The target is a DUF6129 domain-containing protein from Methylococcaceae.

Target sequence: MALTTEAIEQIRGQLETEATAAQHLAALRQAFPGLSMTRCDASDIDTETPVLETARFNLYLLDAADHCAHVTADPSRATGLILAEKAKGAVK

Starting antibody Fv, numbered sequentially along each chain: VH: QVQLVQSGAEVKKPGSSVKVSCKASGGTFTTYYTHWVRQAPGQGLEWIGRIRPLDGTTNYNQKFKGRATITADKSTSTAYMELSSLRSEDTAVYYCARRSRSHIFLLSYWGQGTLVTVSS VL: QIQLTQSPSSLSASVGDRVTITCSASSSNMFVYWYQQKPGKAPKAWIYYTSNLESGVPSRFSGSGSGTDYTLTISSLQPEDFATYYCQQADGSIYTFGGGTKVEIK

The two are predicted to dock like this:
């Protein structure tokens, strides 16, 4: 299931509210039930480029439409997302 | 290329503790988690926990919380897993593992394993 | 904590057979990873992001799945494929392995 640019901004707004990473992921699963999702800490995905950054989180999109899944910057190609929580002290 | 070399086999009595080491070379030690996974004879893989040596952050399988302690020594690029109050069902090969830079969540590098035998 | 249930726990097959191993998750819409392990050896990373083959893995292997159900398939079993296969997932900072599927010579 693809994402729109509007969906990315909706996700940004959600991630800027006060909630735990687990609560945010649960809300994202409800909002986008066709996407594969997981969460991790930012150091688990340090070599990839996020599509969106907030004070507490980085968001990554995965395109797995064929057998060659990769991180993508293009929301229209997204089949999954990864929510990464930044370490304490990375917050302004 | 990352290499993980573990300490040798141990024979322990019930109620005692064991501390297994995992020395890393050929890559960055401090910023990547070192994971610990065990495998009892004839059984499957069981994740114990992990440590990020840079700041000492740990995460544990709830089953092992209170018995497992994972630590790291940055000066020697060595991670440790200590399991206390040993029982016969703790007899297993204990592995350390970590991911490559290219794939998240995939444990690409594994130590050779350390057999810990718990018997009277 | 997410649980992974592999099926079957073991199977016997002949060289040339098509083999399918399943991994069922207690939570849906995740990524699944697979490992191959031979006796006396550490596991080897095999498949990542559900369907991507690790470098050096023969093209007869494939992974697929969505929702709660994921599979590893070997299209034509070879002698070197007799091993135990484990699925794995990570959610947050917690990793979980399936119970394994042992593929044996018939």
């Amino acid at each position: 299931m693809a994402l729109t640019t509007e969906a990315i901004e909706q996700i940004r707004g959600q991630l800027e509210t006060e909630a735990t990473a687990a609560q945010h992921l649960a809300a994202l699963r409800q909002a986008f039930p066709g996407l594969s999702m997981t969460r991790c800490d930012a150091s688990d995905i340090d070599t990839e480029t996020p599509v969106l950054e907030t004070a507490r989180f980085n968001l990554y999109l995965l395109d797995a439409a064929d057998h060659c899944a990769h991180v993508t910057a293009d929301p229209s190609r997204a089949t999954g997302l990864i929510l990464a929580e930044k370490a304490k002290g990375a917050v302004k | 290329q990352v290499q993980l070399v573990q300490s040798g086999a141990e024979v322990k009595k019930p109620g005692s503790s064991v501390k297994v080491s995992c020395k890393a070379s050929g890559g960055t030690f401090t910023t990547y988690y070192t994971h610990w996974v065990r495998q009892a004879p004839g059984q499957g893989l069981e994740w114990i926990g992990r440590i990020r040596p840079l700041d000492g952050t740990t995460n544990y399988n709830q089953k092992f919380k209170g018995r497992a302690t994972i630590t790291a020594d940055k000066s020697t690029s060595t991670a440790y897993m200590e399991l206390s109050s040993l029982r016969s069902e703790d007899t297993a090969v204990y592995y350390c593992a970590r991911r490559s830079r290219s794939h998240i969540f995939l444990l690409s590098y594994w130590g050779q394993g350390t057999l810990v035998t718990v018997s009277s | 904590q997410i649980q992974l249930t592999q099926s079957p726990s073991s199977l016997s097959a002949s060289v040339g057979d098509r083999v399918t191993i399943t991994c069922s998750a207690s939570s849906s819409n995740m990524f699944v990873y697979w490992y191959q392990q031979k006796p006396g050896k550490a596991p080897k990373a095999w498949i990542y992001y559900t369907s991507n083959l690790e470098s050096g893995v023969p093209s007869r292997f494939s992974g697929s799945g969505s929702g709660t159900d994921y599979t590893l398939t070997i299209s034509s079993l070879q002698p070197e494929d007799f091993a135990t296969y484990y699925c794995q997932q990570a959610d947050g900072s917690i990793y979980t392995f399936g119970g394994g599927t042992k593929v044996e010579i018939k």

All structures and binding effects here are computed, and would need confirming by experiment.

Step 1 is heavy-chain R52L+R99Y. R52 forms a salt bridge with target D41 and a hydrogen bond with S43, while R99 pairs with target D46 and bonds to the backbone of S43 and D44. Does this variant bind less well than the template, our best design so far?

Prediction: Yes, far less well. No reliable bound structure emerges. Removing two positive charges from beside an acidic patch is the likely cause, and the starting design remains the template.

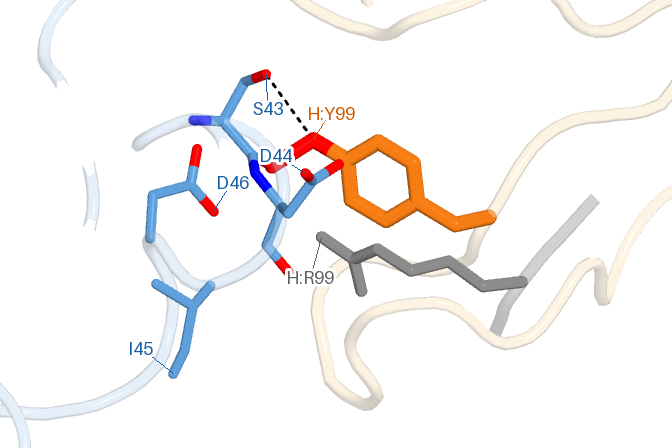
Heavy-chain R99Y, with the old side chain gray, the new one orange, and target S43, D44, I45 and D46 blue. Each close-up shows one of several predicted models, with close polar atoms joined by dashes; the description keeps to bonds found in a majority of the models.

Step 2 is light-chain S51T+N52Y. S51 rests against target H67, while N52 touches target C68 and A69 and bonds to the A69 backbone. True or false: this pair strengthens binding?

Prediction: False; binding weakens. T51 has no lasting contact, and Y52 lies along target H67, C68 and A69 without the hydrogen bond. Tyrosine may be an awkward fit for this loop.

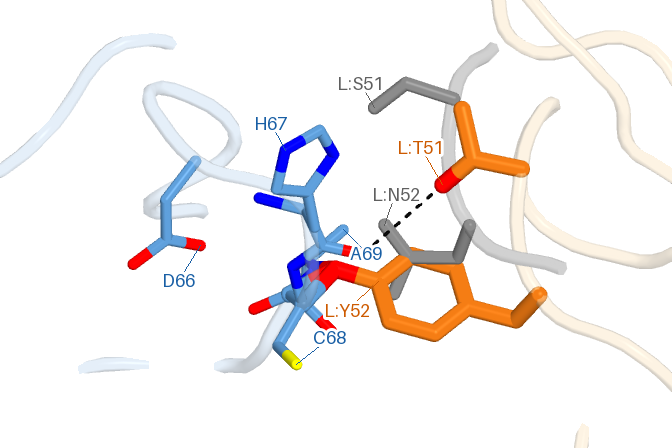
Light-chain S51T+N52Y beside target D66, H67, C68 and A69.

Step 3 combines heavy-chain R52Y with light-chain S51R, replacing the partner of target D41 and S43 and the serine against target H67. Tighter, looser, or the same?

Prediction: Looser. R51 keeps target H67 and adds a bond to the D66 backbone, but Y52 only leans on target S43. The lost salt bridge plausibly outweighs the gain.

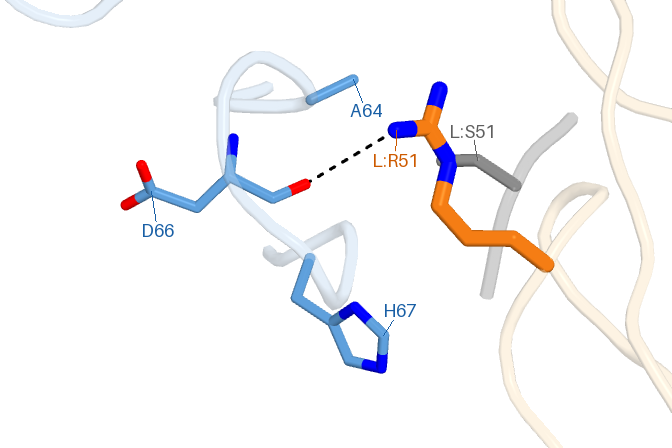
Light-chain S51R near target A64, D66 and H67.

Step 4 is light-chain M30Q, at a methionine that only grazes target S36 and M37. How does affinity respond?

Prediction: Affinity falls. Q30 sits more closely against both residues and bonds to the backbone of target L81, while light-chain N52 loses target C68. These contacts don't readily explain the drop.

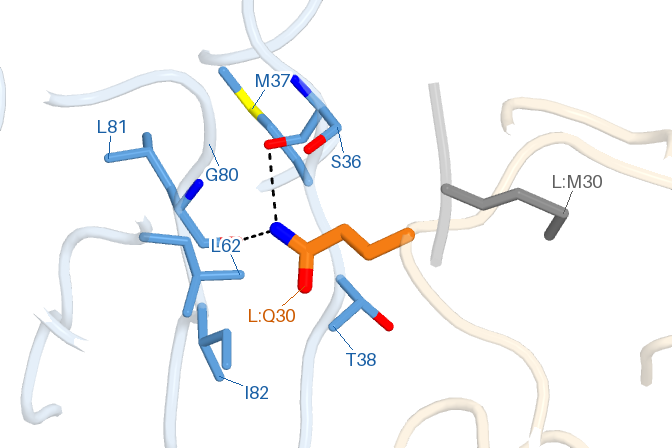
Light-chain M30Q among target residues including S36, M37 and L81.

Step 5 is light-chain S51T alone, at the serine touching target H67. Is it worth pursuing?

Prediction: Not for binding, which is about the same, so the template stays. T51 keeps the contact and adds a bond to the backbone of target H67. This points to N52Y as the likelier problem in step 2.

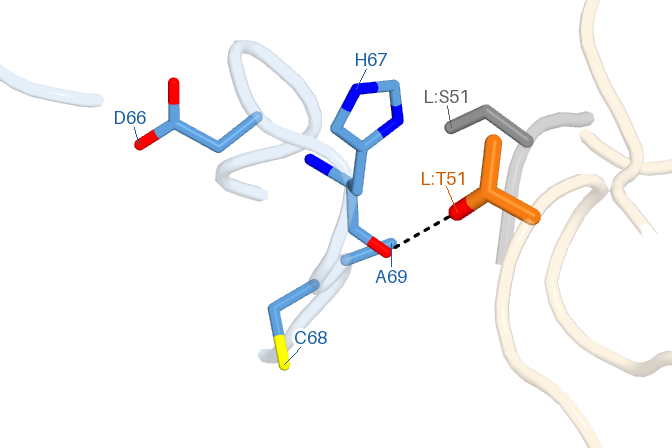
Light-chain S51T beside target D66 through A69.

Step 6 pairs heavy-chain R50Y with light-chain D91S. R50 makes a salt bridge with target D44, and D91 just brushes target T38 and R39. Should we worry about wrecking binding?

Prediction: Yes, binding is expected to be much worse. The variant has no dependable placement on the target. Losing the bridge to D44 is a reasonable suspect, though neither change is tested alone.

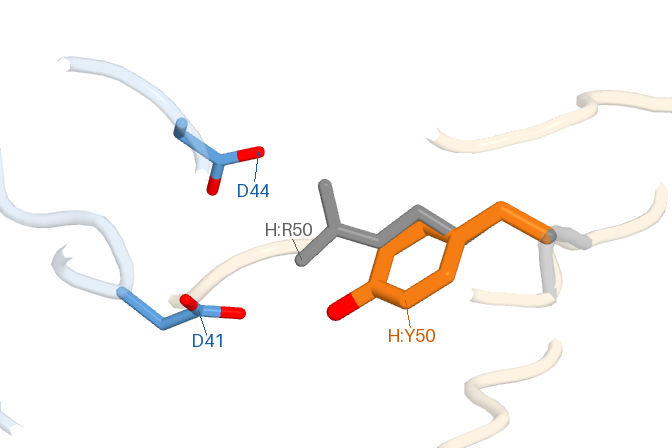
Heavy-chain R50Y near target D41 and D44, with the variant laid onto the earlier design's pose.

Step 7 is light-chain V32M+N52S. V32 has no consistent target contact, while N52 holds target C68 and A69. Does the variant bind less well than the template?

Prediction: No, about as well, and the template stands. M32 also makes no lasting contact, S52 only skims target H67, and heavy-chain I104 loses target D44. The asparagine's contacts seem dispensable.

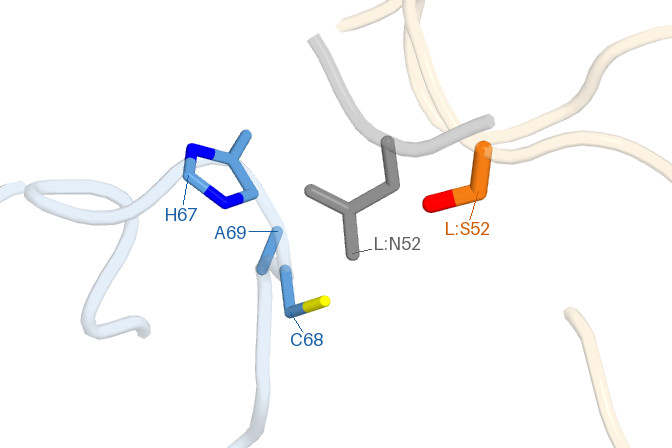
Light-chain N52S beside target H67, C68 and A69.

Step 8 joins heavy-chain R99K and light-chain F31T. R99 engages target S43, D44 and D46, while F31 covers target S36, T38 and L62. True or false: binding gets stronger?

Prediction: False; it gets weaker. Both new residues make only glancing contact, although light-chain D91 gains a salt bridge to target R39. Lysine keeps the charge but lacks arginine's broad hydrogen-bonding tip, and threonine covers less surface than a ring. Either could matter.

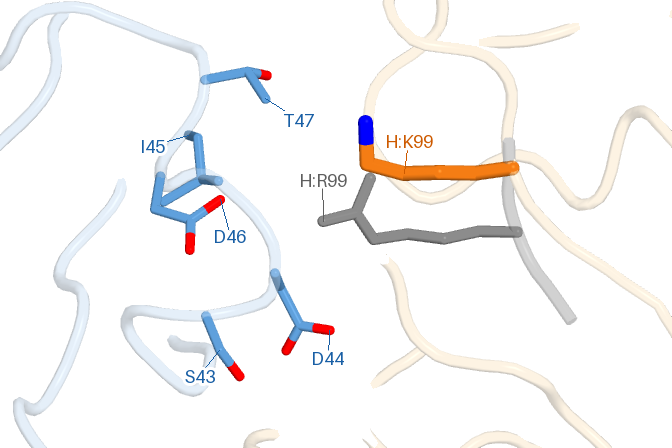
Heavy-chain R99K beside target S43 through T47.

Step 9 is heavy-chain F105Q, replacing a ring that lies on target T38 and C40. What is the verdict: tighter, looser, or the same?

Prediction: About the same, so F105 stays. Q105 merely brushes target R39, C40 and D44. Meanwhile light-chain N29 bonds to target T38 and light-chain F31 reaches target I82, which may compensate.

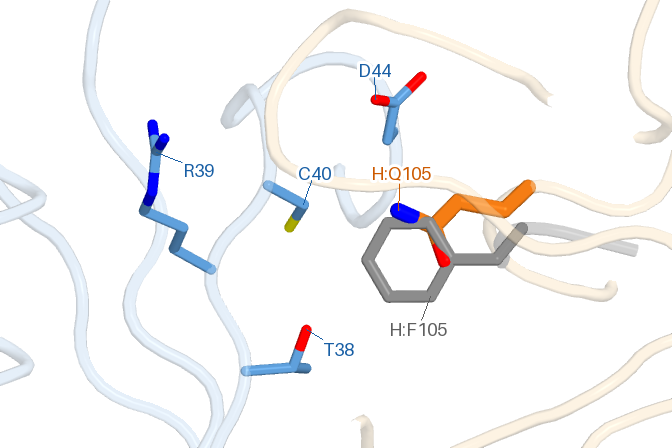
Heavy-chain F105Q near target T38, R39, C40 and D44.

Step 10 is heavy-chain R101Y with light-chain S51G. R101 rests on target T47 and bonds to it through its own backbone, while S51 touches target H67. What happens to affinity?

Prediction: It drops. Y101 keeps the backbone bond but loses the packing, and G51 hardly reaches target H67. A looser fit at either site could be responsible.

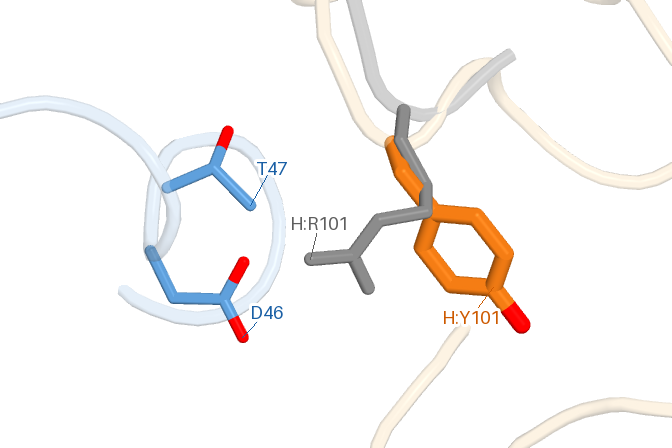
Heavy-chain R101Y beside target D46 and T47.

Step 11 is light-chain S28Y+S51L. S28 grazes target R29, and S51 sits against target H67. Is this variant worth taking further?

Prediction: Not for binding; it is essentially unchanged and is not kept. Y28 leans on target R29 and bonds to the M37 backbone, while L51 retains target H67. Extra contacts need not raise predicted affinity.

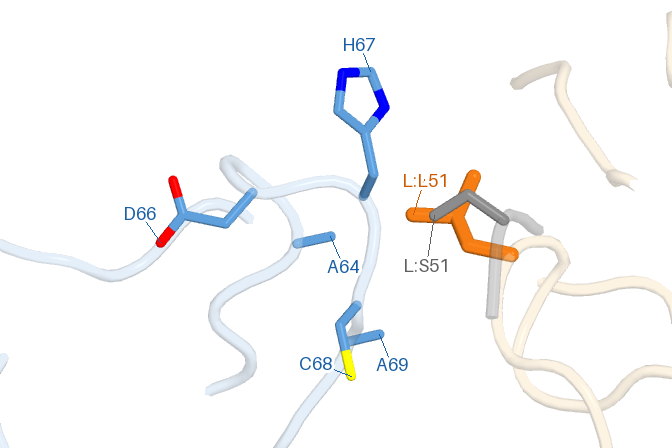
Light-chain S51L near target A64 and D66 through A69.

Step 12 is light-chain N52H, replacing the asparagine that touches target C68 and bonds to the A69 backbone. Is there reason to fear for binding?

Prediction: No, binding should improve, and this becomes the template. H52 bonds to the backbone of target A64 and D66 and nestles against A64, H67 and A69. A compact polar ring seems to suit the loop, combining packing with hydrogen bonds that tyrosine does not make.

Elsewhere, heavy-chain Y33 moves from target D41 to S43, heavy-chain R52 switches its salt bridge from target D41 to D46, and light-chain D91 pairs with target R39.

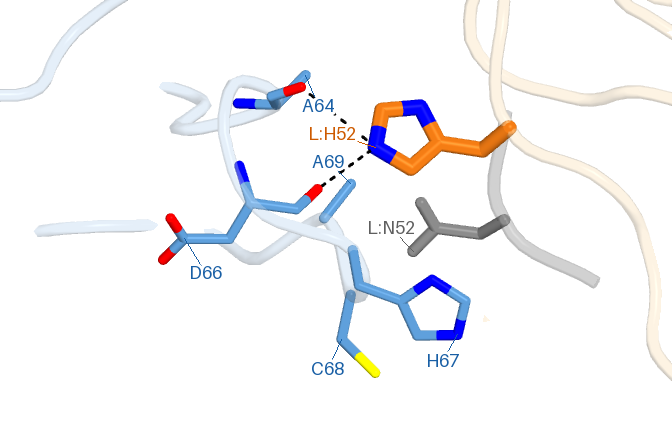
Light-chain N52H beside target A64 and D66 through A69.

Step 13 combines heavy-chain R52H with light-chain H52M. The arginine touches target S43 and pairs with D46, while the histidine bonds to target A64 and D66. Does this bind less well than the template?

Prediction: Yes, much less well. Heavy-chain H52 scarcely reaches target S43, and light-chain M52 touches only target C68. Losing both the salt bridge and the loop's hydrogen bonds probably explains it.

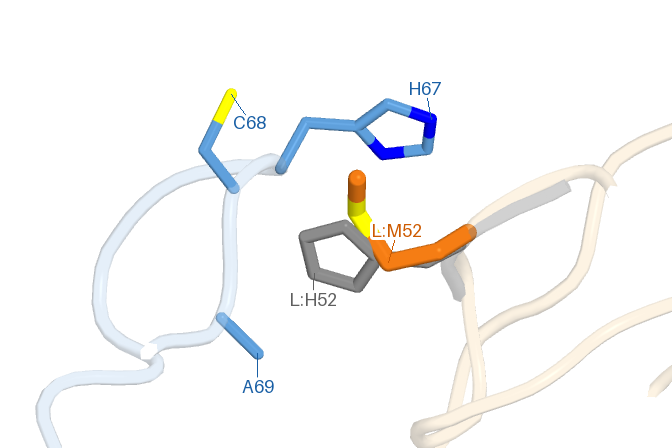
Light-chain H52M near target H67, C68 and A69, with the old binder laid onto the new pose.

Step 14 is heavy-chain S100G with light-chain F31W. S100 has no regular target contact, while F31 now covers target S36, M37, T38 and L62. True or false: these changes strengthen binding?

Prediction: True, and both enter the template. W31 keeps those contacts and extends to target G80, L81 and I82. Heavy-chain I104 gains target D44, and light-chain S93 bonds to target D41. The larger ring probably covers this largely hydrophobic strand surface better, although G100, still without contact, could help by altering its loop's shape.

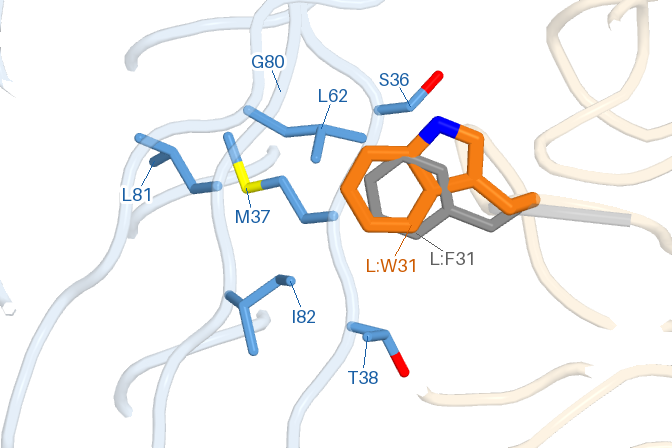
Light-chain F31W against target S36 through T38, L62 and G80 through I82.

Step 15 pairs heavy-chain Y33Q with light-chain S28E. Y33 touches and bonds to target S43, and the backbone of S28 bonds to target R29. Is binding tighter, looser, or the same?

Prediction: Tighter, and both changes carry forward. Q33 bonds to target D44 and the S43 backbone, while E28 keeps its backbone bond. Heavy-chain R50 and T57 gain target S43 and heavy-chain N59 gains target D41, though step 14's new I104 and S93 contacts are lost. Slimmer glutamine may let its neighbours approach, and glutamate may complement the charge of target R29, but their contributions can't be separated.

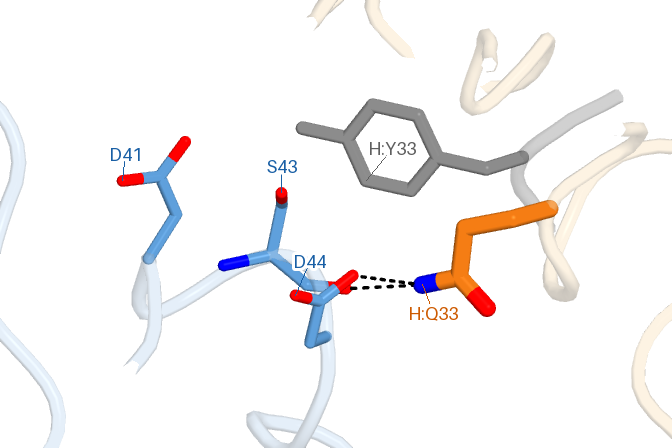
Heavy-chain Y33Q beside target D41, S43 and D44.

Step 16 is heavy-chain I104N, at an isoleucine lying against target I45 and I82. How is affinity affected?

Prediction: It falls. N104 bonds to target D46 and T47 but leaves I82. The antibody shifts, and heavy-chain Q33, R50 and R52 lose contacts with target S43, even as heavy-chain Y32 gains target S43 and D46. The hydrophobic side chain probably helps hold the antibody in position.

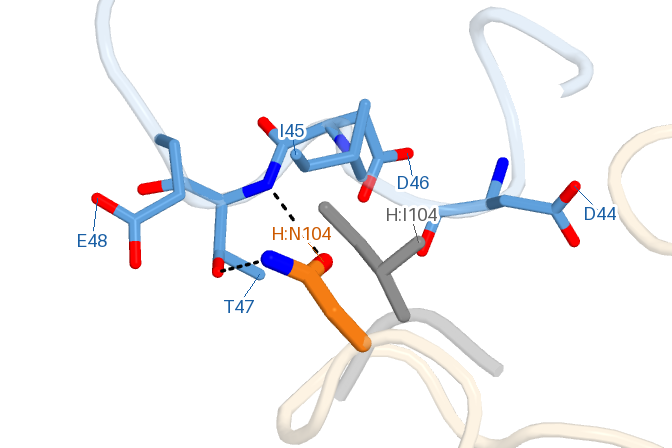
Heavy-chain I104N near target D44 through E48, with the old binder laid onto the new pose.

Step 17 is light-chain N29I+D91K. N29 bonds to target R29, P33 and M37, and D91 forms a salt bridge with target R39. Should we be concerned about binding?

Prediction: Yes, it is expected to worsen greatly. I29 has no stable contact, and K91 puts a positive charge near target R29. Heavy-chain Q33, R50 and F105 lose contacts too. Broken hydrogen bonds and charge repulsion are both plausible causes.

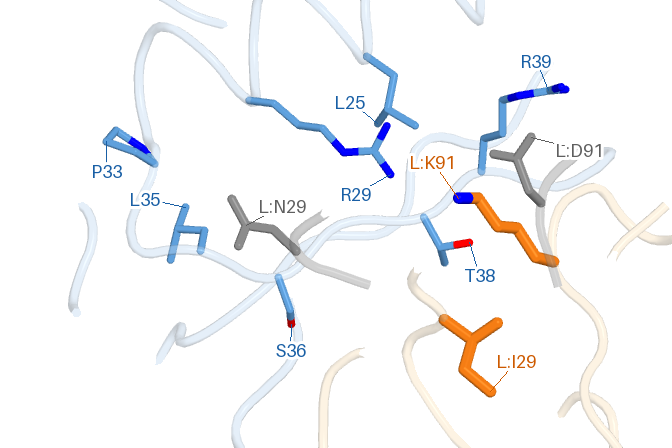
Light-chain N29I+D91K among target residues including R29, P33 and R39.

The best design is the template from step 15, predicted to bind far better than the start. It carries heavy-chain Y33Q+S100G and light-chain S28E+F31W+N52H.

Final sequence: VH: QVQLVQSGAEVKKPGSSVKVSCKASGGTFTTYQTHWVRQAPGQGLEWIGRIRPLDGTTNYNQKFKGRATITADKSTSTAYMELSSLRSEDTAVYYCARRGRSHIFLLSYWGQGTLVTVSS VL: QIQLTQSPSSLSASVGDRVTITCSASSENMWVYWYQQKPGKAPKAWIYYTSHLESGVPSRFSGSGSGTDYTLTISSLQPEDFATYYCQQADGSIYTFGGGTKVEIK

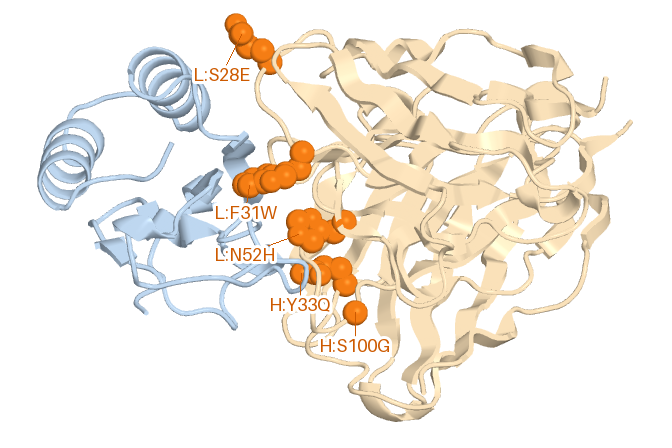
The whole final complex, with the target pale blue, the binder pale orange, and side chains that differ from the start as orange spheres.

For the target's acidic stretch from D41 to D46, the predictions favor positive charge and hydrogen bonding: arginines at heavy-chain 50, 52 and 99, with glutamine at 33. Every variant replacing one of those arginines fares worse, though always alongside another change. Over the target's strands around T38, L62 and I82, they favor a large aromatic at light-chain 31 and a hydrophobic residue at heavy-chain 104.

The target's A64 to A69 loop is best matched by histidine at light-chain 52, the only gain traced to a single change. Near target R29 and R39, the predictions favor keeping light-chain N29 and acidic side chains at light-chain 28 and 91.

Light-chain 51 and heavy-chain 105 tolerate some substitution without predicted gain. The changes to avoid are glutamine at light-chain 30, asparagine at heavy-chain 104 and, judging from paired changes, a small residue at light-chain 31, tyrosine or methionine at light-chain 52, or a positive charge at light-chain 91.